# Designing a minibinder against an OmpH family protein

The target is an OmpH family outer membrane protein from the Bacteroidota/Chlorobiota group.

Target sequence: MMRFLSLLAAVLLAAAPASAQQRIAHVDTEAVMQRLPEFQSAQQEVNRLTSQYQAEVDALIREAEALEQEYAARELLYTDQERETKQNEITAKRSEADALRRRYFGPQGELVRQQQSTLRPIQERVLDAVETVADEAGYDYVFDRAGEIVFLYAKSQYDLTERVLDELGVTTTRAGGGL

Starting binder: MSRRRRRLLRRLRSSLEALKRARSSRGKKRASSAFFLLLGRVYKEVGDDEEVDDALYEAYVAYVRALQ

Computed backbone of the complex, before any changes:
Amino acid sequence: MMRFLSLLAAVLLAAAPASAQQRIAHVDTEAVMQRLPEFQSAQQEVNRLTSQYQAEVDALIREAEALEQEYAARELLYTDQERETKQNEITAKRSEADALRRRYFGPQGELVRQQQSTLRPIQERVLDAVETVADEAGYDYVFDRAGEIVFLYAKSQYDLTERVLDELGVTTTRAGGGL
Amino acid sequence: MSRRRRRLLRRLRSSLEALKRARSSRGKKRASSAFFLLLGRVYKEVGDDEEVDDALYEAYVAYVRALQ
Repeated sequence: MMRFLSLLAAVLLAAAPASAQQRIAHVDTEAVMQRLPEFQSAQQEVNRLTSQYQAEVDALIREAEALEQEYAARELLYTDQERETKQNEITAKRSEADALRRRYFGPQGELVRQQQSTLRPIQERVLDAVETVADEAGYDYVFDRAGEIVFLYAKSQYDLTERVLDELGVTTTRAGGGL
Repeated sequence: MSRRRRRLLRRLRSSLEALKRARSSRGKKRASSAFFLLLGRVYKEVGDDEEVDDALYEAYVAYVRALQ
């Protein structure tokens, strides 16, 4: 009887739940994004538009600078009315340049709209891949290391970054393929 | 301007400096992608503020030049 009770107690202790803790992983979504061909293409397109828009703004600034140089060279020859007209022309050209800069580069501008429209479907695809990998691996939460939360430490065994890349069809062939 | 917006702008400037210092092709690619994504977040948080608009414009110009 004593040996059966001791064995039963040992079995019950061994059968106790190992953990009730939630399973948590992490992913570097920024590293995932930069490995995707469509992200690289989106970035190149936005960079090209940025250069184009900058050149257009710079052209208006150069026009304003030319008007200012003409004004400085001829100022003493102007009547009061001619001076006022030239000053208004310079102000109008500077305002035109500033308005174009805000149209292209402002918070509601064309550049940010293009960036968001090209990135949104890529971000959704990454999040879908994270969900698939997390479900298959049995994780309850996945934190983004590229997010706002600062991680002082995260164990590499819980890093899903490479598995998310595999899910997205991005090979991690190091030496054989791409060298 | 909120404390969060100031923090994001400081991160943006730091990210741009990292891009300027990068010398390897892989380091430049990683730094440029980091800046590009962070810039999109800053735009989402920024209102119509003239001082911030100028800072964003200068950051974009510097970014494109650093890629050349």

All structures and binding changes here are computed rather than measured, reflecting how a structure prediction model rates each variant's interface.

## Step 1: L37F and Y57L

Binder Leu37, in helix 2, rests against target Glu30, Met33 and Phe39. Binder Tyr57, in helix 3, hydrogen-bonds to target Gln54 and contacts Arg101 and Phe105. What do L37F and Y57L do together?

Result: Predicted binding is weaker, and the starting design remains the parent. No reliable binding arrangement emerges, so contacts cannot show which substitution is responsible.

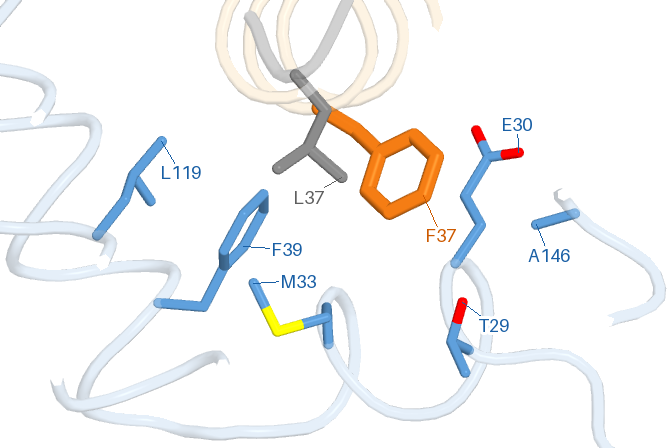
L37F is shown with the old side chain gray, the new one orange, and target residues including Glu30, Met33 and Phe39 blue. In every panel, a dashed line is a polar contact in that particular model; the discussion ignores those that don't recur across predictions.

## Step 2: S33P, D48N and Y63I

Binder Ser33, in helix 2, touches target Gln34 and Phe39 and hydrogen-bonds to Gln43. The binder's loop residue Asp48 has no consistent partner, while its helix 3 residue Tyr63 hydrogen-bonds to target Gln43 and Asn47. How do S33P, D48N and Y63I fare?

Result: The combination is predicted to be highly damaging and is dropped. The binder cannot be placed with confidence. Proline may disrupt helix 2, and isoleucine cannot make tyrosine's side-chain hydrogen bonds.

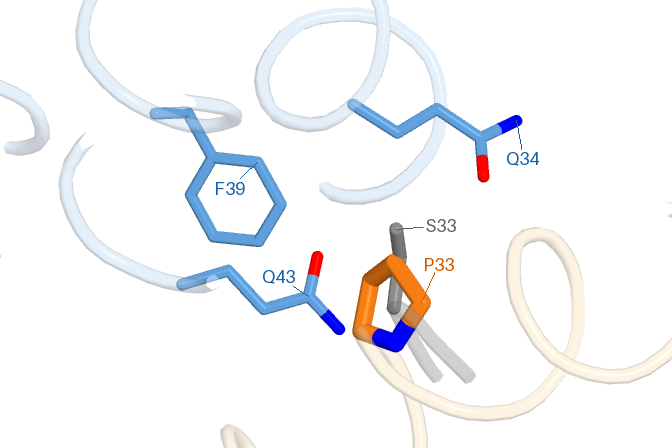
S33P is overlaid on the parent's pose beside target Gln34, Phe39 and Gln43.

## Step 3: L37F and V46L

Binder Leu37 contacts target Glu30, Met33 and Phe39, and binder Val46, in a loop, grazes target Pro107. What happens when L37F is paired with V46L?

Result: The pair is expected to reduce affinity, so the parent stays. Binder Phe37 reaches target Thr29 and Ala146 but leaves Phe39, and binder Leu46 makes no lasting contact. Both variants carrying L37F fall behind, suggesting that the ring fits poorly, although neither isolates it.

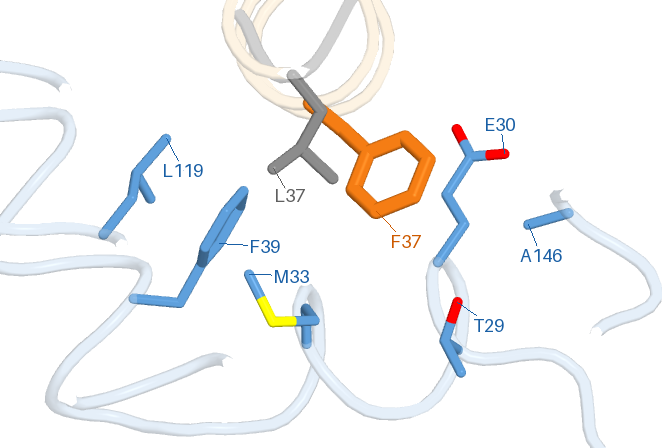
L37F appears among target Thr29, Glu30, Met33, Phe39 and Ala146.

## Step 4: F36L and L37A

Binder Phe36, in helix 2, nestles among target Phe39, Gln43, Val46, Gln115 and Leu119, and binder Leu37 covers target Glu30, Met33 and Phe39. What follows from F36L and L37A?

Result: Predicted binding is much weaker, and neither substitution is kept. The modelled complex is too uncertain to interpret, but shrinking two adjacent hydrophobic side chains probably leaves this patch underfilled.

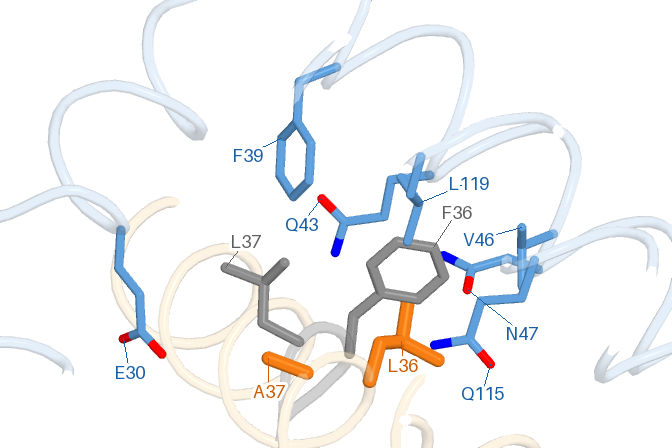
F36L and L37A are drawn with target Glu30, Phe39, Val46, Gln115 and Leu119.

## Step 5: K29I, S33N and D53F

In binder helix 2, Lys29 contacts target Gln40, and Ser33 meets target Gln34, Phe39 and Gln43. Binder Asp53, in helix 3, lies against target Pro107. What is the effect of K29I, S33N and D53F?

Result: The set is predicted to be neutral, and the parent is unchanged. Binder Phe53 spreads across target Arg101, Arg102, Phe105 and Gly106. Target Gln40 gains a hydrogen bond from binder Asn33 but is only brushed by Ile29. Gains and losses may cancel.

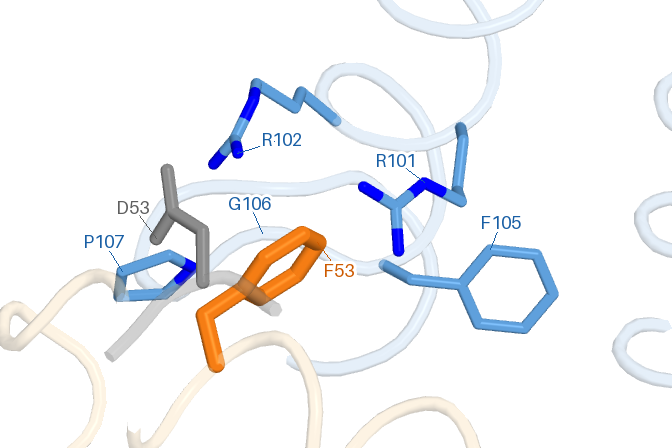
D53F is shown beside target Arg101, Arg102, Phe105, Gly106 and Pro107.

## Step 6: Y43A and D53F

Binder Tyr43, in helix 2, hydrogen-bonds to the backbone of target Phe105 and touches Pro107 and Val112. Binder Asp53 also touches target Pro107. How does the design respond to Y43A with D53F?

Result: The pair is predicted to improve binding, and this variant becomes the parent. Binder Ala43 retains only target Val112, while binder Phe53 covers target Arg101, Arg102 and Gly106. An aromatic ring suits the flat ends and hydrocarbon stems of arginines, and removing the tyrosine may let it settle. Neither substitution is tested alone.

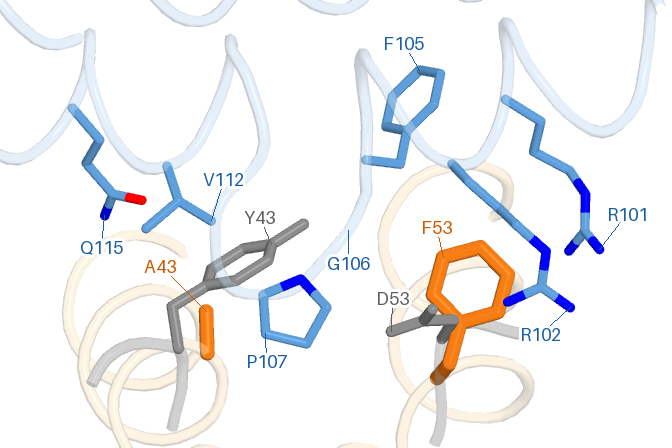
D53F and Y43A appear with target Arg101, Arg102, Gly106, Pro107 and Val112.

## Step 7: L37V, G40N and Y57D

In binder helix 2, Leu37 contacts target Glu30 and Phe39, and Gly40 skims target Gln115 and Gln116. Binder Tyr57 engages target Gln54, Arg101 and Phe105. What do L37V, G40N and Y57D bring?

Result: Affinity is expected to fall sharply, and the variant is set aside. Binder Asp57 forms a salt bridge with target Arg101 but loses Gln54 and Phe105. Binder Val37 stays on its patch, and Asn40 meets target Gln115 and Leu119. Losing the tyrosine ring is one plausible cause.

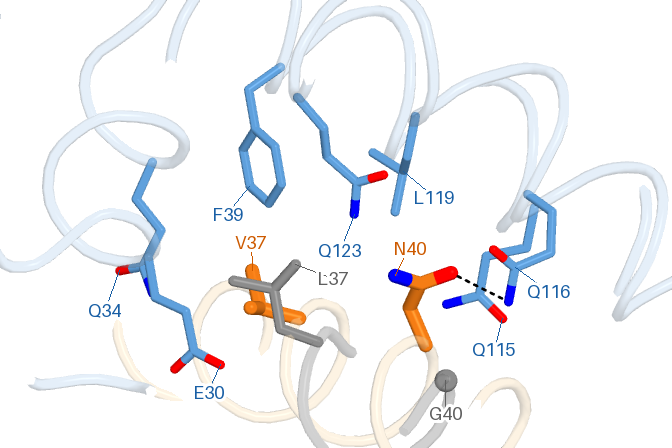
L37V and G40N are drawn near target Glu30, Phe39, Gln115 and Leu119.

## Step 8: L37E

Binder Leu37 sits against target Glu30 and Phe39. What does L37E do alone?

Result: It is predicted to be deleterious, so leucine stays. Binder Glu37 touches target Met33 and Phe39 but brings its negative charge close to target Glu30. Repulsion and the cost of burying a charge probably both contribute.

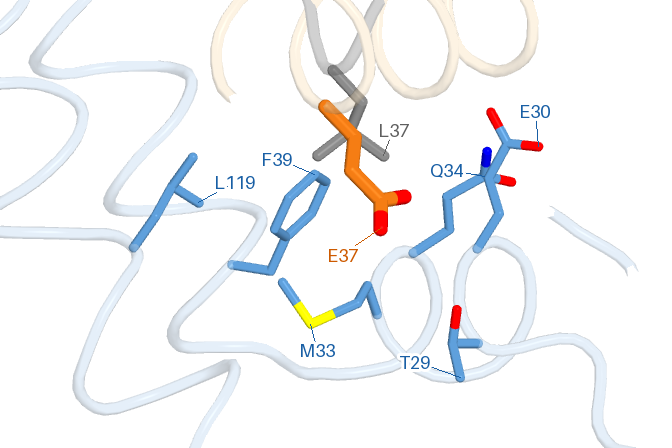
L37E is shown with target Glu30, Met33 and Phe39.

## Step 9: G47A and Y63H

Binder Gly47, in the loop, lightly touches target Pro107, and binder Tyr63 hydrogen-bonds to target Gln43 and Asn47. How do G47A and Y63H compare with the parent?

Result: Predicted binding is stronger, and both are carried forward. Binder His63 keeps a hydrogen bond to target Asn47 and rests on Gln43, while binder Ala47 remains peripheral. Binder Leu56 gains contact with target Pro107. A smaller polar ring or a stiffer loop may help seat the binder.

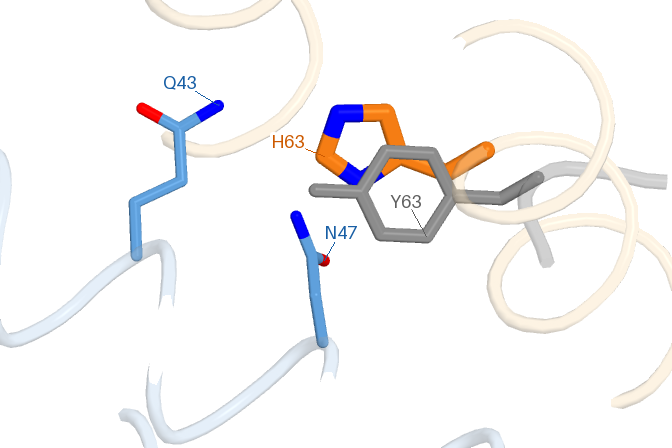
Y63H appears beside target Gln43 and Asn47.

## Step 10: Y60F

Binder Tyr60, in helix 3, contacts target Phe105, Leu111 and Val112 and hydrogen-bonds to Gln115. What happens when Y60F removes its hydroxyl?

Result: The substitution is predicted to be beneficial and joins the parent. Binder Phe60 lies against target Thr50, Phe105 and Leu111, and binder Leu39 now reaches target Gln115. This largely hydrophobic patch seems to prefer a nonpolar ring, even at the price of a hydrogen bond.

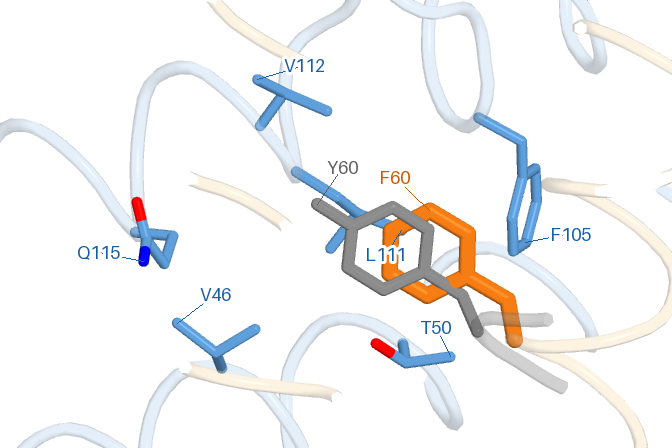
Y60F is drawn among target Thr50, Phe105, Leu111, Val112 and Gln115.

## Step 11: S33N, A34S and V61L

Binder Ser33 touches target Phe39 and hydrogen-bonds to Gln43. Binder Ala34 just reaches target Gln34, and binder Val61, in helix 3, just reaches target Gln54. What comes of S33N, A34S and V61L?

Result: Together they are expected to enhance affinity, giving a new parent. Binder Asn33 hydrogen-bonds to both target Gln34 and Gln43, binder Leu61 settles against target Gln54, and binder Ser34 has no stable partner. Longer reach at positions 33 and 61 may explain the gain, though S33N was also in the neutral set of step 5.

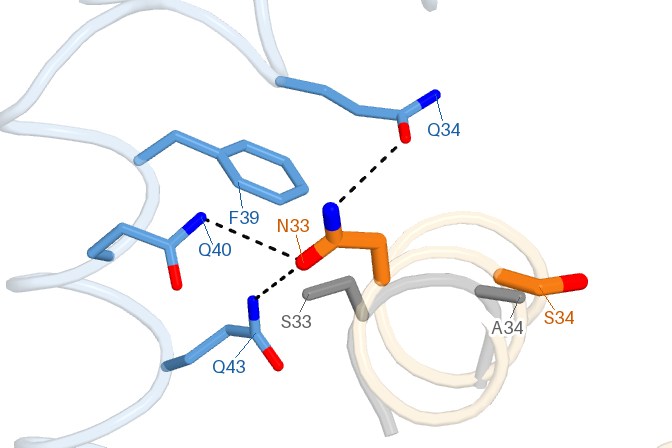
S33N and A34S are shown with target Gln34, Phe39, Gln40 and Gln43.

## Step 12: L37I

Binder Leu37 now contacts target Glu30, Gln34 and Phe39. What is the effect of swapping it for its isomer with L37I?

Result: The swap is predicted to impair binding and is not kept. Binder Ile37 touches the same residues, but hydrogen bonds vanish between binder Asn33 and target Gln34 and between binder Ala43 and target Gln108. Branching nearer the backbone may shift the helix.

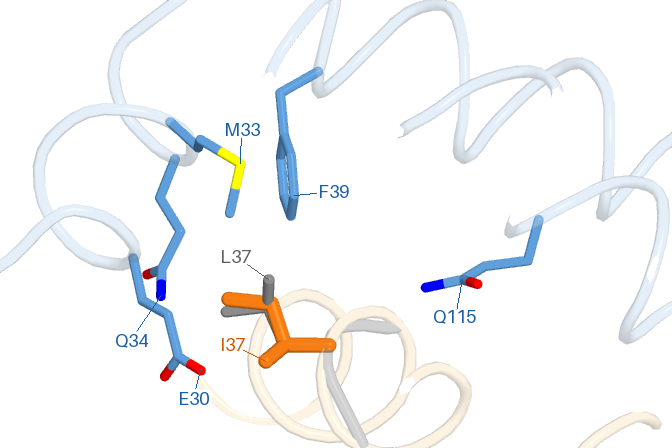
L37I appears near target Glu30, Gln34 and Phe39.

## Step 13: N33V, A43V and E45N

Binder Asn33 hydrogen-bonds to target Gln34 and Gln43. Binder Ala43 touches target Gln116 and, like the binder's loop residue Glu45, makes a backbone hydrogen bond with target Gln108. How do N33V, A43V and E45N fare?

Result: Predicted binding is weaker, so the parent stands. Binder Val33 contacts target Glu30, Gln34 and Phe39 without hydrogen bonding, and binder Val43 and Asn45 make only glancing contacts. The lost polar links are a likely cause.

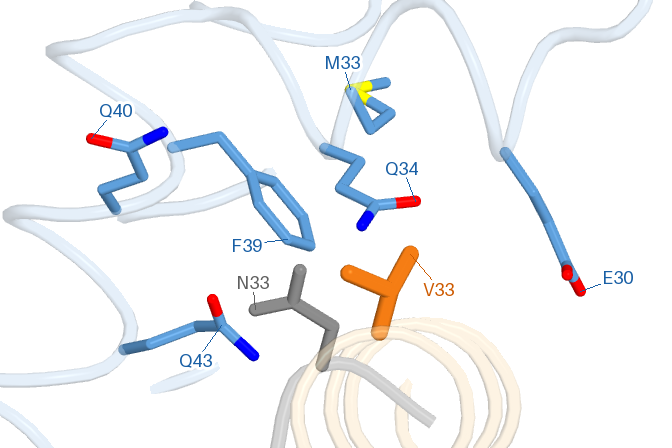
N33V is drawn beside target Glu30, Gln34, Phe39 and Gln43.

## Step 14: L39A and L56F

Binder Leu39, in helix 2, leans on target Gln115, and binder Leu56, in helix 3, covers Gly106 and Pro107 in a target loop. What do L39A and L56F do?

Result: The pair is predicted to be strongly deleterious and is discarded. Binder Ala39 scarcely reaches target Gln115, and binder Phe56 holds no steady contact. Binder Val42 and Ala43 also let go of the target loop, suggesting that either substitution, or both, unsettles this region.

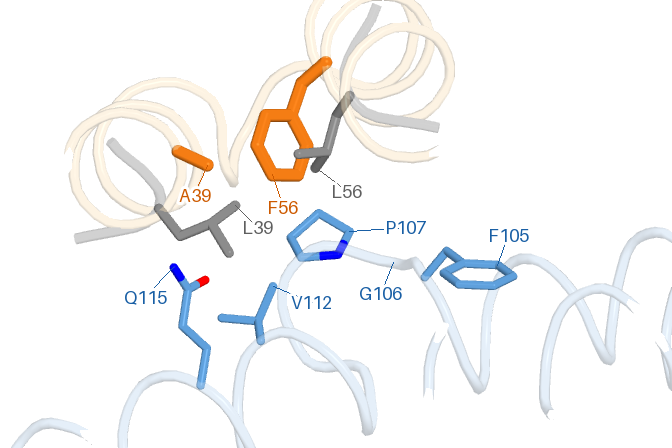
L56F and L39A are shown with target Gly106, Pro107 and Gln115.

## Step 15: S32G

Binder Ser32, in helix 2, makes marginal contact with target Gln43. What does S32G change?

Result: It is predicted to be tolerated, with about the same binding, and is not adopted. Binder Gly32 still grazes target Gln43. Backbone hydrogen bonds with target Gln108 and a salt bridge to target Glu148 disappear, so these may contribute little.

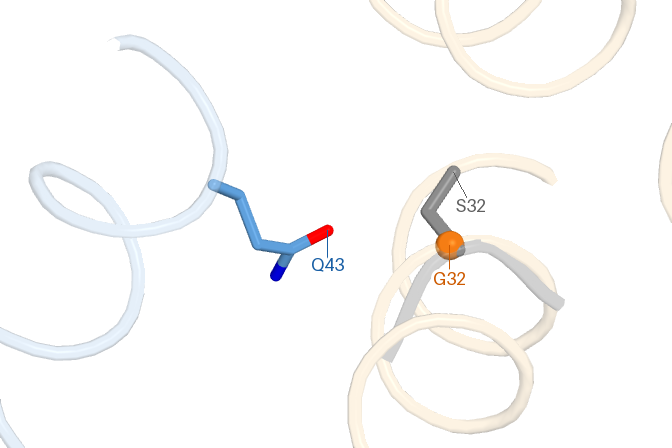
S32G appears next to target Gln43.

## Step 16: L56Y

Binder Leu56 lies over target Gly106 and Pro107. How does L56Y fare on its own?

Result: It is expected to reduce affinity greatly, and leucine is retained. Binder Tyr56 leaves the target loop and only skims target Phe105 and Val112, while binder Val42 and Ala43 again lose their contacts. Together with step 14, this suggests that an aromatic ring is too bulky here.

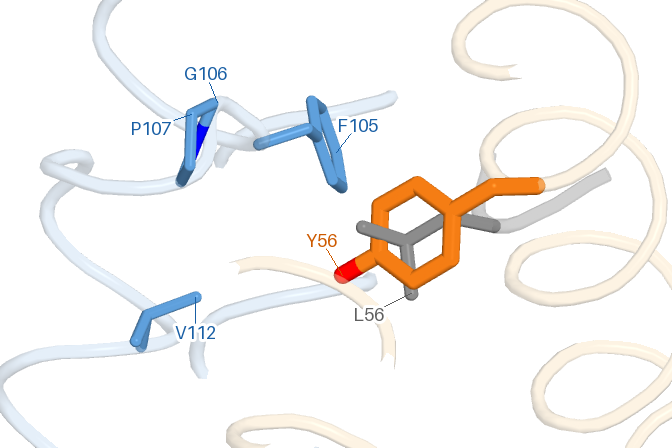
L56Y is drawn with target Phe105, Gly106, Pro107 and Val112.

## The final design

The best design comes from step 11 and carries S33N, A34S, Y43A, G47A, D53F, Y60F, V61L and Y63H. Its predicted binding is much stronger than that of the starting binder, and its interface is modelled with confidence.

Final binder: MSRRRRRLLRRLRSSLEALKRARSSRGKKRASNSFFLLLGRVAKEVADDEEVFDALYEAFLAHVRALQ

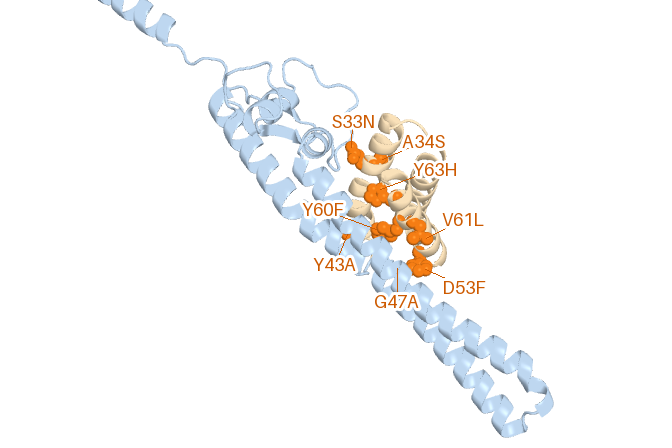
The final complex shows the target in pale blue and the binder in pale orange, with side chains that differ from the start as orange spheres.

## What this target wants from a binder

On binder helix 2, the predictions favor hydrophobic Phe36 and Leu37 around target Phe39, with a polar side chain such as Asn33 bonding to target Gln34 and Gln43. Position 37 appears sensitive to both shape and charge. A small residue at binder position 43 does well alongside Phe53.

On binder helix 3, they favor aromatic rings at positions 53 and 57 against target Arg101 and Phe105, and phenylalanine over tyrosine at 60 beside target Leu111. Binder Leu56 suits the target's Gly106–Pro107 loop. Binder Leu61 against target Gln54 and a hydrogen-bonding His63 against target Gln43 and Asn47 also fit, though each arrives with other substitutions.

The clearest things to avoid in the binder are glutamate or isoleucine at 37 and tyrosine at 56, each of which lowers predicted binding alone. Evidence from combinations also argues against phenylalanine at 37 or 56, proline or valine at 33, and removing the rings at 36 and 57.